Interviewer: The target is a Staphylococcus aspartate/glutamate racemase family protein: MNDLKHIGILAITAPGASLTYRKLVKSAFQHPEINGHPDITLHSINYAKYKASKGKTNMGDSWSKLLKETITKLENAGAELIICPSNTPHKFYNDIIEEINVEWLHIVESSKNEILKKDYKKPLLLGTKETLISNTFEPFFKNTDVSLIKPNENEIDHINQIISDELIKDNITNDSKYFFESLIKKYRESDNIDSVILGCTELPIIIDESITDLHLVDTTQTLADYALEHAIKQ

The starting nanobody, numbered sequentially, is: QVQLQESGGGLVQAGGSLRLSCAGSGRLEDFHSVAWFRQAPGKEREFVSSIYMKSGFKVYRDSVKGRFTIARDNAANAVYLQMNSLKPEDTAVYYCAALDAKYLEEYWGQGTQVTVSS

Here is the predicted structure of the unmutated complex.
């Protein structure tokens, strides 16, 4: 296996995108059939344009245009496969994919493939409030034997508070570690969950083998791993 | 609208091989992916393998990796599942499914029986 597609990273947040870049490179060097990483181009969206698009009444059109322009820049730089390590831009995936020629690997699809490959049946989805109350993950598990489990409303609010107030600042408290340990144990007992989806880049900072022996599905890691597999030219 | 038809099932002794075929009334290469699922009596339908129709990327359930091979043949408008080193626990009805990525809709075939005797 000698040829790899040039990977383009559509970057919304710098921490998430830089982590994904490093995971992609690490996965490439650890891959038994690949000799090093492919060409990688990362485009970080202009912050002022990003802020302006969020505040508009017709945000969908403004966001979609900004994302498509960014994908075009990546394609012009040689990208043959696009990944985006943020969940929110995937709201526009279906509309954008019809208007571009370059392949875009959906972040949730990567996690679905890992869950199906590992035969996990009842994953607990953790993430930001936006991720947890949106219908982003559920359609990918329709017509499968996977039962996606989500925390209740009060738990979602508390998870989101920990992410925004502590984890984004790289601050880990014992109270928050205990909360996640207890939360996972609760759903293990009530719903027989067999795995936990870490649906944002901050969650692996606090959720690891020290607080649970359940299988962890890190969406950033699966995106990087599956992007590399998808990059192998046929 | 799209009709999928599985074929190639049958009775085989343990250690044997079978090749399943999935044919479609429409172009399979226009779908996002084509997958094989299986269902044993009294059990839930479970994932076996999938192939992305544009890239050729393949996913395998860990328990079949190395024994099963999924392949596409766009000229024949078909997706195949080559099953080697079959075991009694592979006994199931095997279903082909095609995913339309735009609507996340899956179209399913009627299934083909695979029976592996000891």
């Amino acid at each position: 296996m000698n040829d790899l597609k040039h990977i383009g990273i559509l970057a919304i947040t710098a921490p998430g995108a830089s982590l994904t870049y490093r995971k992609l490179v690490k996965s490439a060097f650890q891959h038994p059939e690949i000799n090093g990483h492919p060409d990688i181009t990362l485009h970080s969206i202009n912050y002022a344009k990003y802020k302006a698009s969020k505040g508009k009444t017709n945000m969908g059109d403004s966001w979609s245009k900004l994302l498509k322009e960014t994908i075009t820049k990546l394609e012009n730089a040689g990208a043959e496969l696009i990944i985006c390590p943020s969940n929110t831009p995937h709201k526009f995936y279906n509309d954008i994919i019809e208007e571009i020629n370059v392949e875009w690997l959906h972040i949730v699809e990567s996690s679905k493939n890992e869950i199906l490959k590992k035969d996990y049946k009842k994953p607990l989805l953790l993430g930001t409030k936006e991720t947890l109350i949106s219908n982003t993950f559920e359609p990918f598990f329709k017509n499968t034997d996977v039962s996606l489990i989500k925390p209740n409303e009060n738990e979602i609010d508390h998870i989101n508070q920990i992410i925004s107030d502590e984890l984004i600042k790289d601050n880990i408290t014992n109270d928050s570690k205990y909360f996640f340990e207890s939360l996972i144990k609760k759903y293990r007992e009530s719903d027989n969950i067999d795995s936990v989806i870490l649906g944002c880049t901050e969650l692996p900072i606090i959720i690891d083998e020290s607080i649970t022996d359940l299988h962890l599905v890190d969406t950033t890691q699966t995106l990087a791993d599956y992007a590399l597999e998808h990059a192998i030219k046929q | 609208q799209v009709q999928l038809q599985e074929s190639g099932g049958g009775l085989v002794q343990a250690g044997g091989s079978l090749r399943l075929s999935c044919a479609g009334s429409g172009r399979l290469e226009d779908f996002h992916s084509v997958a094989w699922f299986r269902q044993a009596p009294g059990k839930e339908r479970e994932f076996v393998s999938s192939i992305y129709m544009k890239s050729g990327f393949k996913v395998y359930r860990d328990s079949v990796k190395g024994r099963f091979t999924i392949a596409r043949d766009n000229a024949a408008n078909a997706v195949y599942l080559q099953m080697n080193s079959l075991k009694p626990e592979d006994t199931a009805v095997y279903y082909c499914a095609a995913l339309d990525a735009k609507y996340l809709e899956e179209y399913w075939g009627q299934g083909t029986q695979v029976t592996v005797s000891s």

Designer: All structures and binding effects here are computed rather than measured, so they may be mistaken.

Interviewer: The first trial is H32N, in the binder's CDR1 loop. The histidine rests against target E109 and hydrogen-bonds to it. Does the change impair binding?

Designer: Yes, predicted binding is impaired. Asparagine keeps the hydrogen bond but loses the packing, probably because it is smaller.

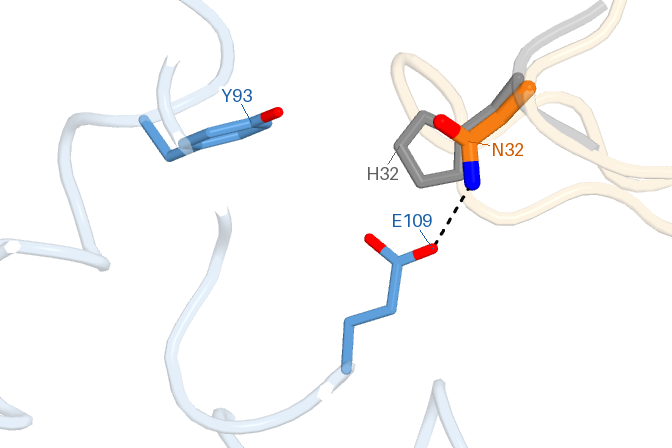
H32N beside target Y93 and E109, with the old side chain gray, the new orange and target residues blue. In every panel, a dashed line is a polar contact in that particular model; only those that persist from model to model count as bonds in the text.

Interviewer: In CDR3, K102 forms a salt bridge with target E98 and a backbone hydrogen bond with N94. Is binding diminished in the K102D variant?

Designer: Yes, greatly, in the prediction. No reliable bound arrangement emerges, so repulsion between aspartate and E98 is only an inference.

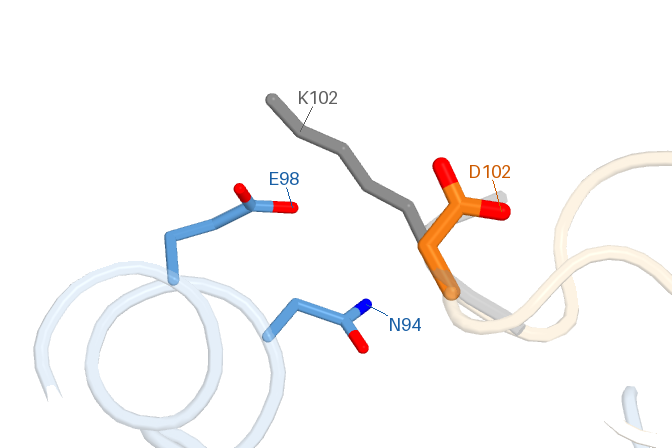
K102D with target N94 and E98.

Interviewer: S55 in CDR2 grazes target K5, E103, H230 and Q234, while L104 in CDR3 leans on target P139. Does S55T+L104W make the binder stickier?

Designer: No, it is predicted to be far less sticky, with no dependable placement. Tryptophan may be too bulky, but either change could be responsible.

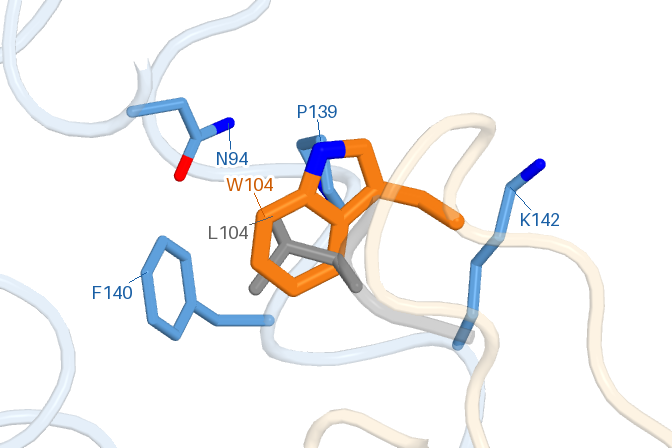
L104W with target N94, P139, F140 and K142.

Interviewer: Back at K102, the partner of target E98, does K102E impair binding?

Designer: Yes, modelled binding suffers severely, and the pose is again uncertain. Both acids fare badly despite their different lengths, which points to charge.

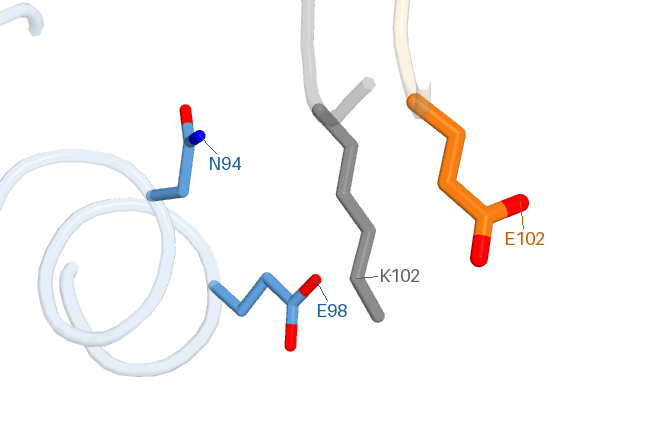
K102E with target N94 and E98.

Interviewer: A101 in CDR3 only brushes target N94. Is binding diminished with A101R?

Designer: No, it is predicted to be enhanced, making this the running best. Arginine lies against target I97, its long chain apparently covering surface that alanine cannot reach.

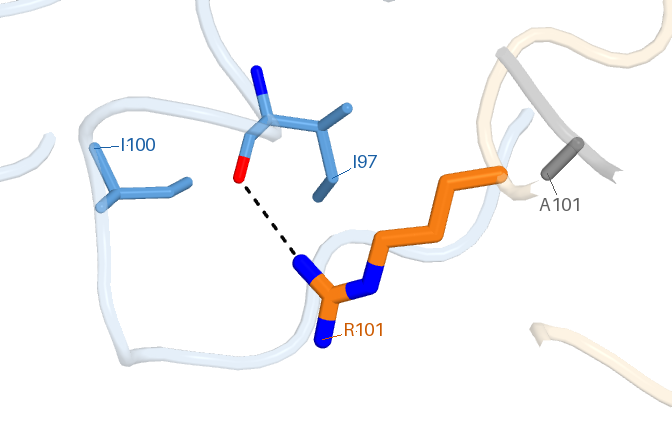
A101R with target I97 and I100.

Interviewer: F57 in CDR2 nestles against Y226, E229 and H230 on a target helix. Does adding F57I make the binder stickier?

Designer: No, much less sticky, as modelled. Isoleucine retains only H230, suggesting that a branched chain cannot span this patch as the flat ring does.

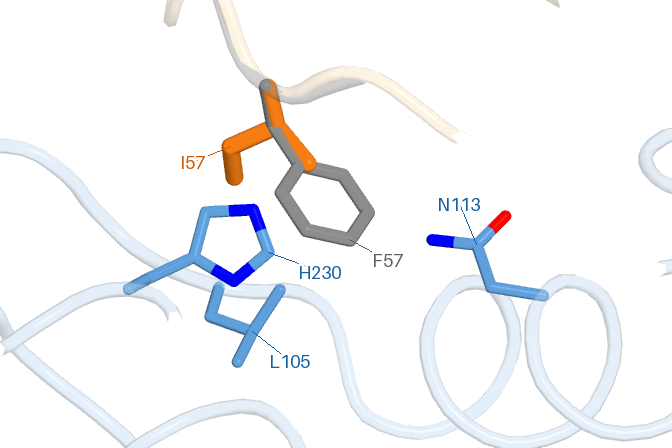
F57I with target L105, N113 and H230, the old binder overlaid on the new pose.

Interviewer: Does H32R, replacing the histidine that touches and hydrogen-bonds to target E109, impair binding?

Designer: No, it improves predicted binding and joins A101R in the running best. Arginine keeps the packing and forms salt bridges with target E103 and E109, so length and positive charge probably suit this acidic patch. Binder D62 also regains a salt bridge with target K117.

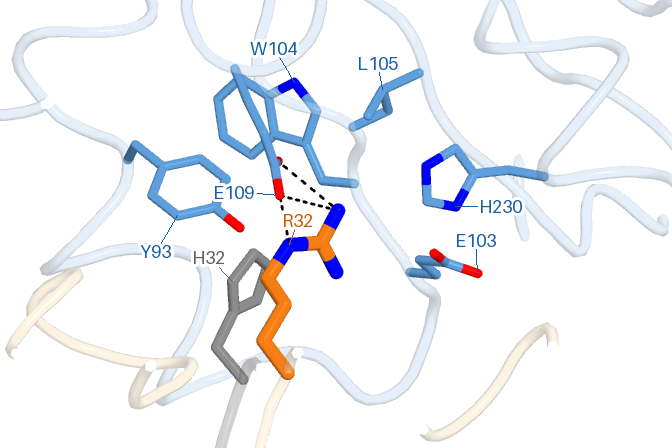
H32R with target Y93, E103, W104, L105, E109 and H230.

Interviewer: F57R replaces the ring lying on target Y226, E229 and H230. Is binding diminished?

Designer: Yes, computed binding falls sharply, even though binder R32 gains a hydrogen bond to target Y93. R57 contacts E229 and H230 but, like isoleucine, loses Y226. That aromatic contact seems important.

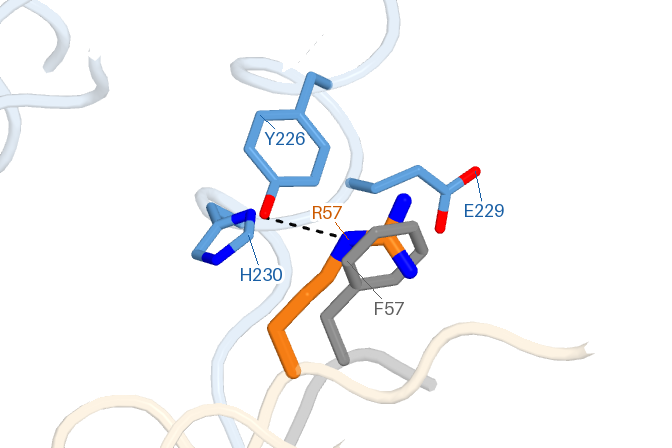
F57R with target Y226, E229 and H230.

Interviewer: Next door in CDR2, G56 scarcely reaches target Q234. Does G56Y+F57R make the binder stickier than the running best?

Designer: No, the prediction is far less sticky. Tyrosine settles against Q234, but R57 still misses target Y226, and binder D62 loses its bridge to target K117. A neighboring ring apparently cannot stand in for F57.

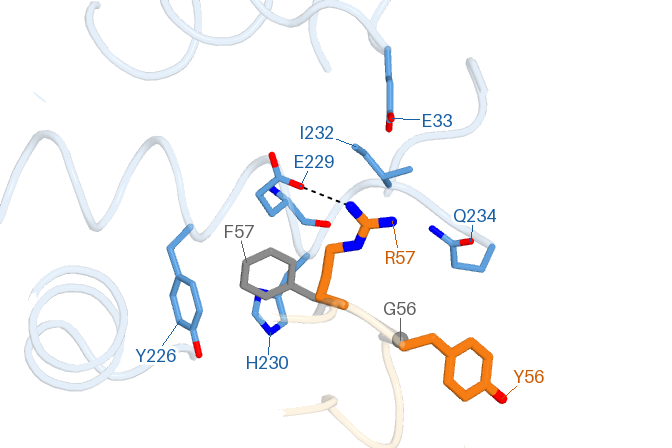
G56Y+F57R with target E33, Y226, E229, H230, I232 and Q234.

Interviewer: K102 both lies against target E98 and pairs with its charge. Does the neutral K102M impair binding?

Designer: Yes, heavily, by prediction. Methionine contacts target N94 and E98, and binder L104 also reaches N94, but the salt bridge is gone. Together with the acid variants, this suggests that packing cannot replace positive charge here.

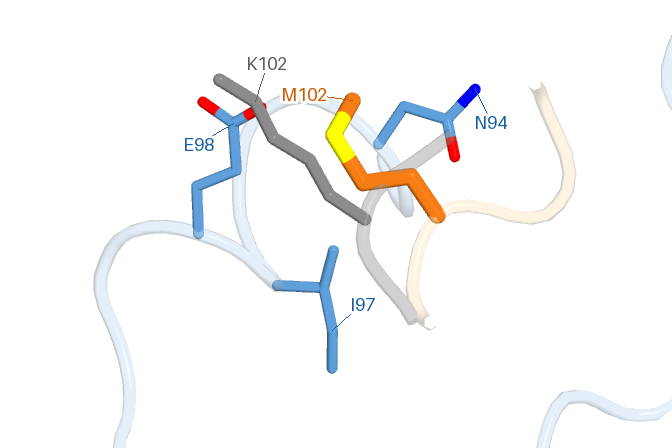
K102M with target N94, I97 and E98.

Interviewer: K54 in CDR2 just skims target N101. Is binding diminished in the K54Y variant?

Designer: No, it is expected to be about the same, and the running best keeps K54. Tyrosine meets target E103 and H230, hydrogen-bonding to the latter. Binder R32 gains a hydrogen bond to target Y93, and binder R101 a salt bridge with E103. These contacts don't explain the lack of improvement.

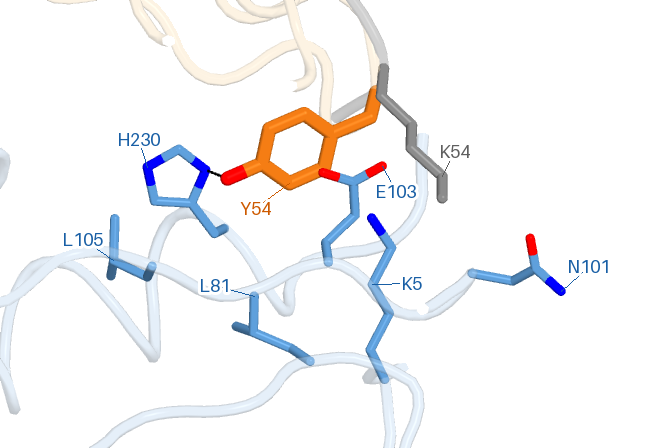
K54Y with target K5, L81, N101, E103, L105 and H230.

Interviewer: In the running best, S55 hydrogen-bonds to target H230, and K102 pairs with target E98. Does S55Y+K102W make it stickier?

Designer: No, far less sticky in the prediction. Y55 touches target E103 and W102 touches E98, but the hydrogen bond and charge pairing disappear. Binder R32 also loses its bridge to E103, and binder E44 its contact with target D145. This trial alone cannot divide the blame.

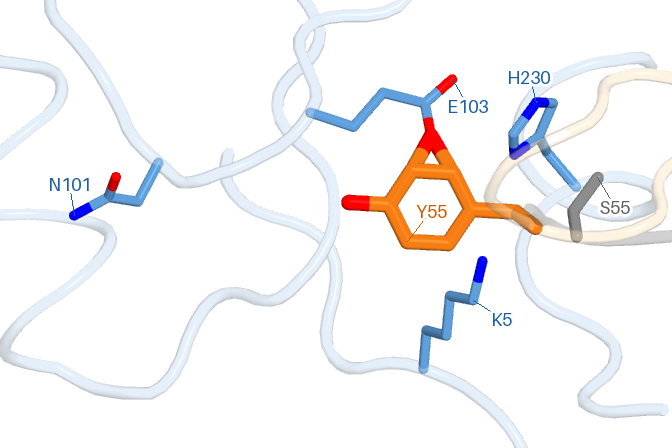
S55Y with target K5, N101, E103 and H230.

Interviewer: Does S55Y alone, replacing the serine bonded to target H230, impair binding?

Designer: Yes, predicted binding weakens, though less than with the pair, implying that K102W adds harm. Tyrosine rests on target K5 and E103. Binder K102 gains a backbone hydrogen bond with target N94, and binder E105 a salt bridge with target K142. The added bulk or lost H230 bond presumably outweighs these.

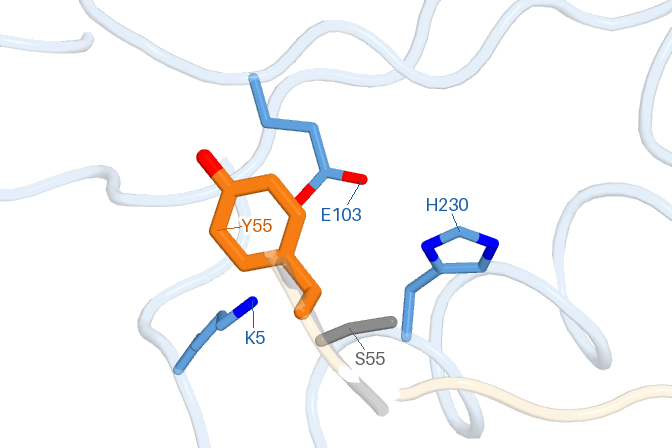
S55Y with target K5, E103 and H230.

Interviewer: F31 in CDR1 has no lasting target contact, while Y103 in CDR3 sits against target N94. Is binding diminished with F31L+Y103V?

Designer: No, computed binding is enhanced, and both changes enter the running best. L31 still makes no consistent contact, while V103 tucks against target Y93, H106 and F140, and binder R32 hydrogen-bonds to Y93. Compact, nonpolar valine plausibly fits among those rings, but neither change is tested alone.

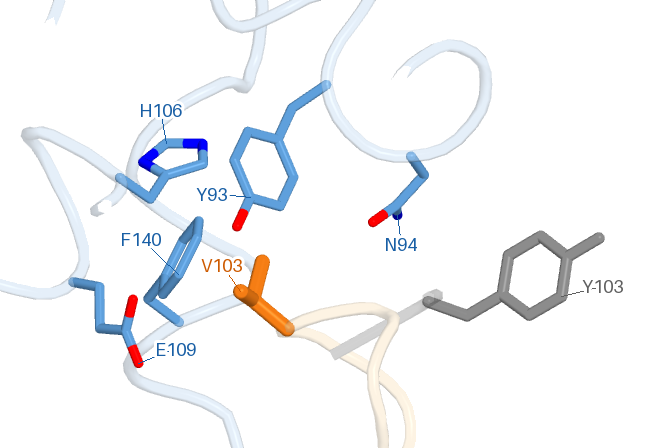
Y103V with target Y93, N94, H106, E109 and F140, the old binder overlaid on the new pose.

Interviewer: Which design is best overall?

Designer: F31L+H32R+A101R+Y103V, which has a confidently modelled interface and is predicted to bind far better than the start: QVQLQESGGGLVQAGGSLRLSCAGSGRLEDLRSVAWFRQAPGKEREFVSSIYMKSGFKVYRDSVKGRFTIARDNAANAVYLQMNSLKPEDTAVYYCAALDRKVLEEYWGQGTQVTVSS

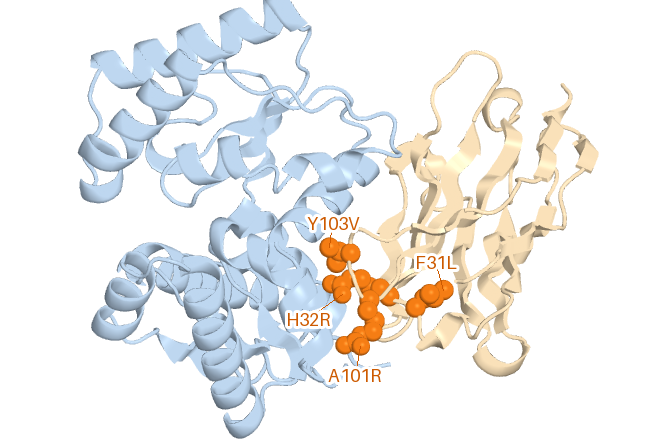
The final complex, with the target pale blue, the binder pale orange and changed side chains as orange spheres.

Interviewer: What does this target want from a binder?

Designer: The predictions favor long, positive side chains: arginine at 32 by target E109 and Y93, arginine at 101, which ends up hydrogen-bonded to target I97's backbone, and lysine at 102 by target E98, although the final model shows packing there without the salt bridge. They also favor phenylalanine at 57 against target Y226, small polar serine at 55 by target H230, and valine at 103 among the target's rings, at least alongside L31.

Untested binder positions appear to support these, with Y52 hydrogen-bonding to target E109 and N113, and framework R61 and D62 forming salt bridges along target K117 to D119.

The predictions argue against acidic or nonpolar replacements at 102, losing the ring at 57, shrinking 32 and placing a bulky ring at 55. Extra contacts alone do not ensure better predicted binding.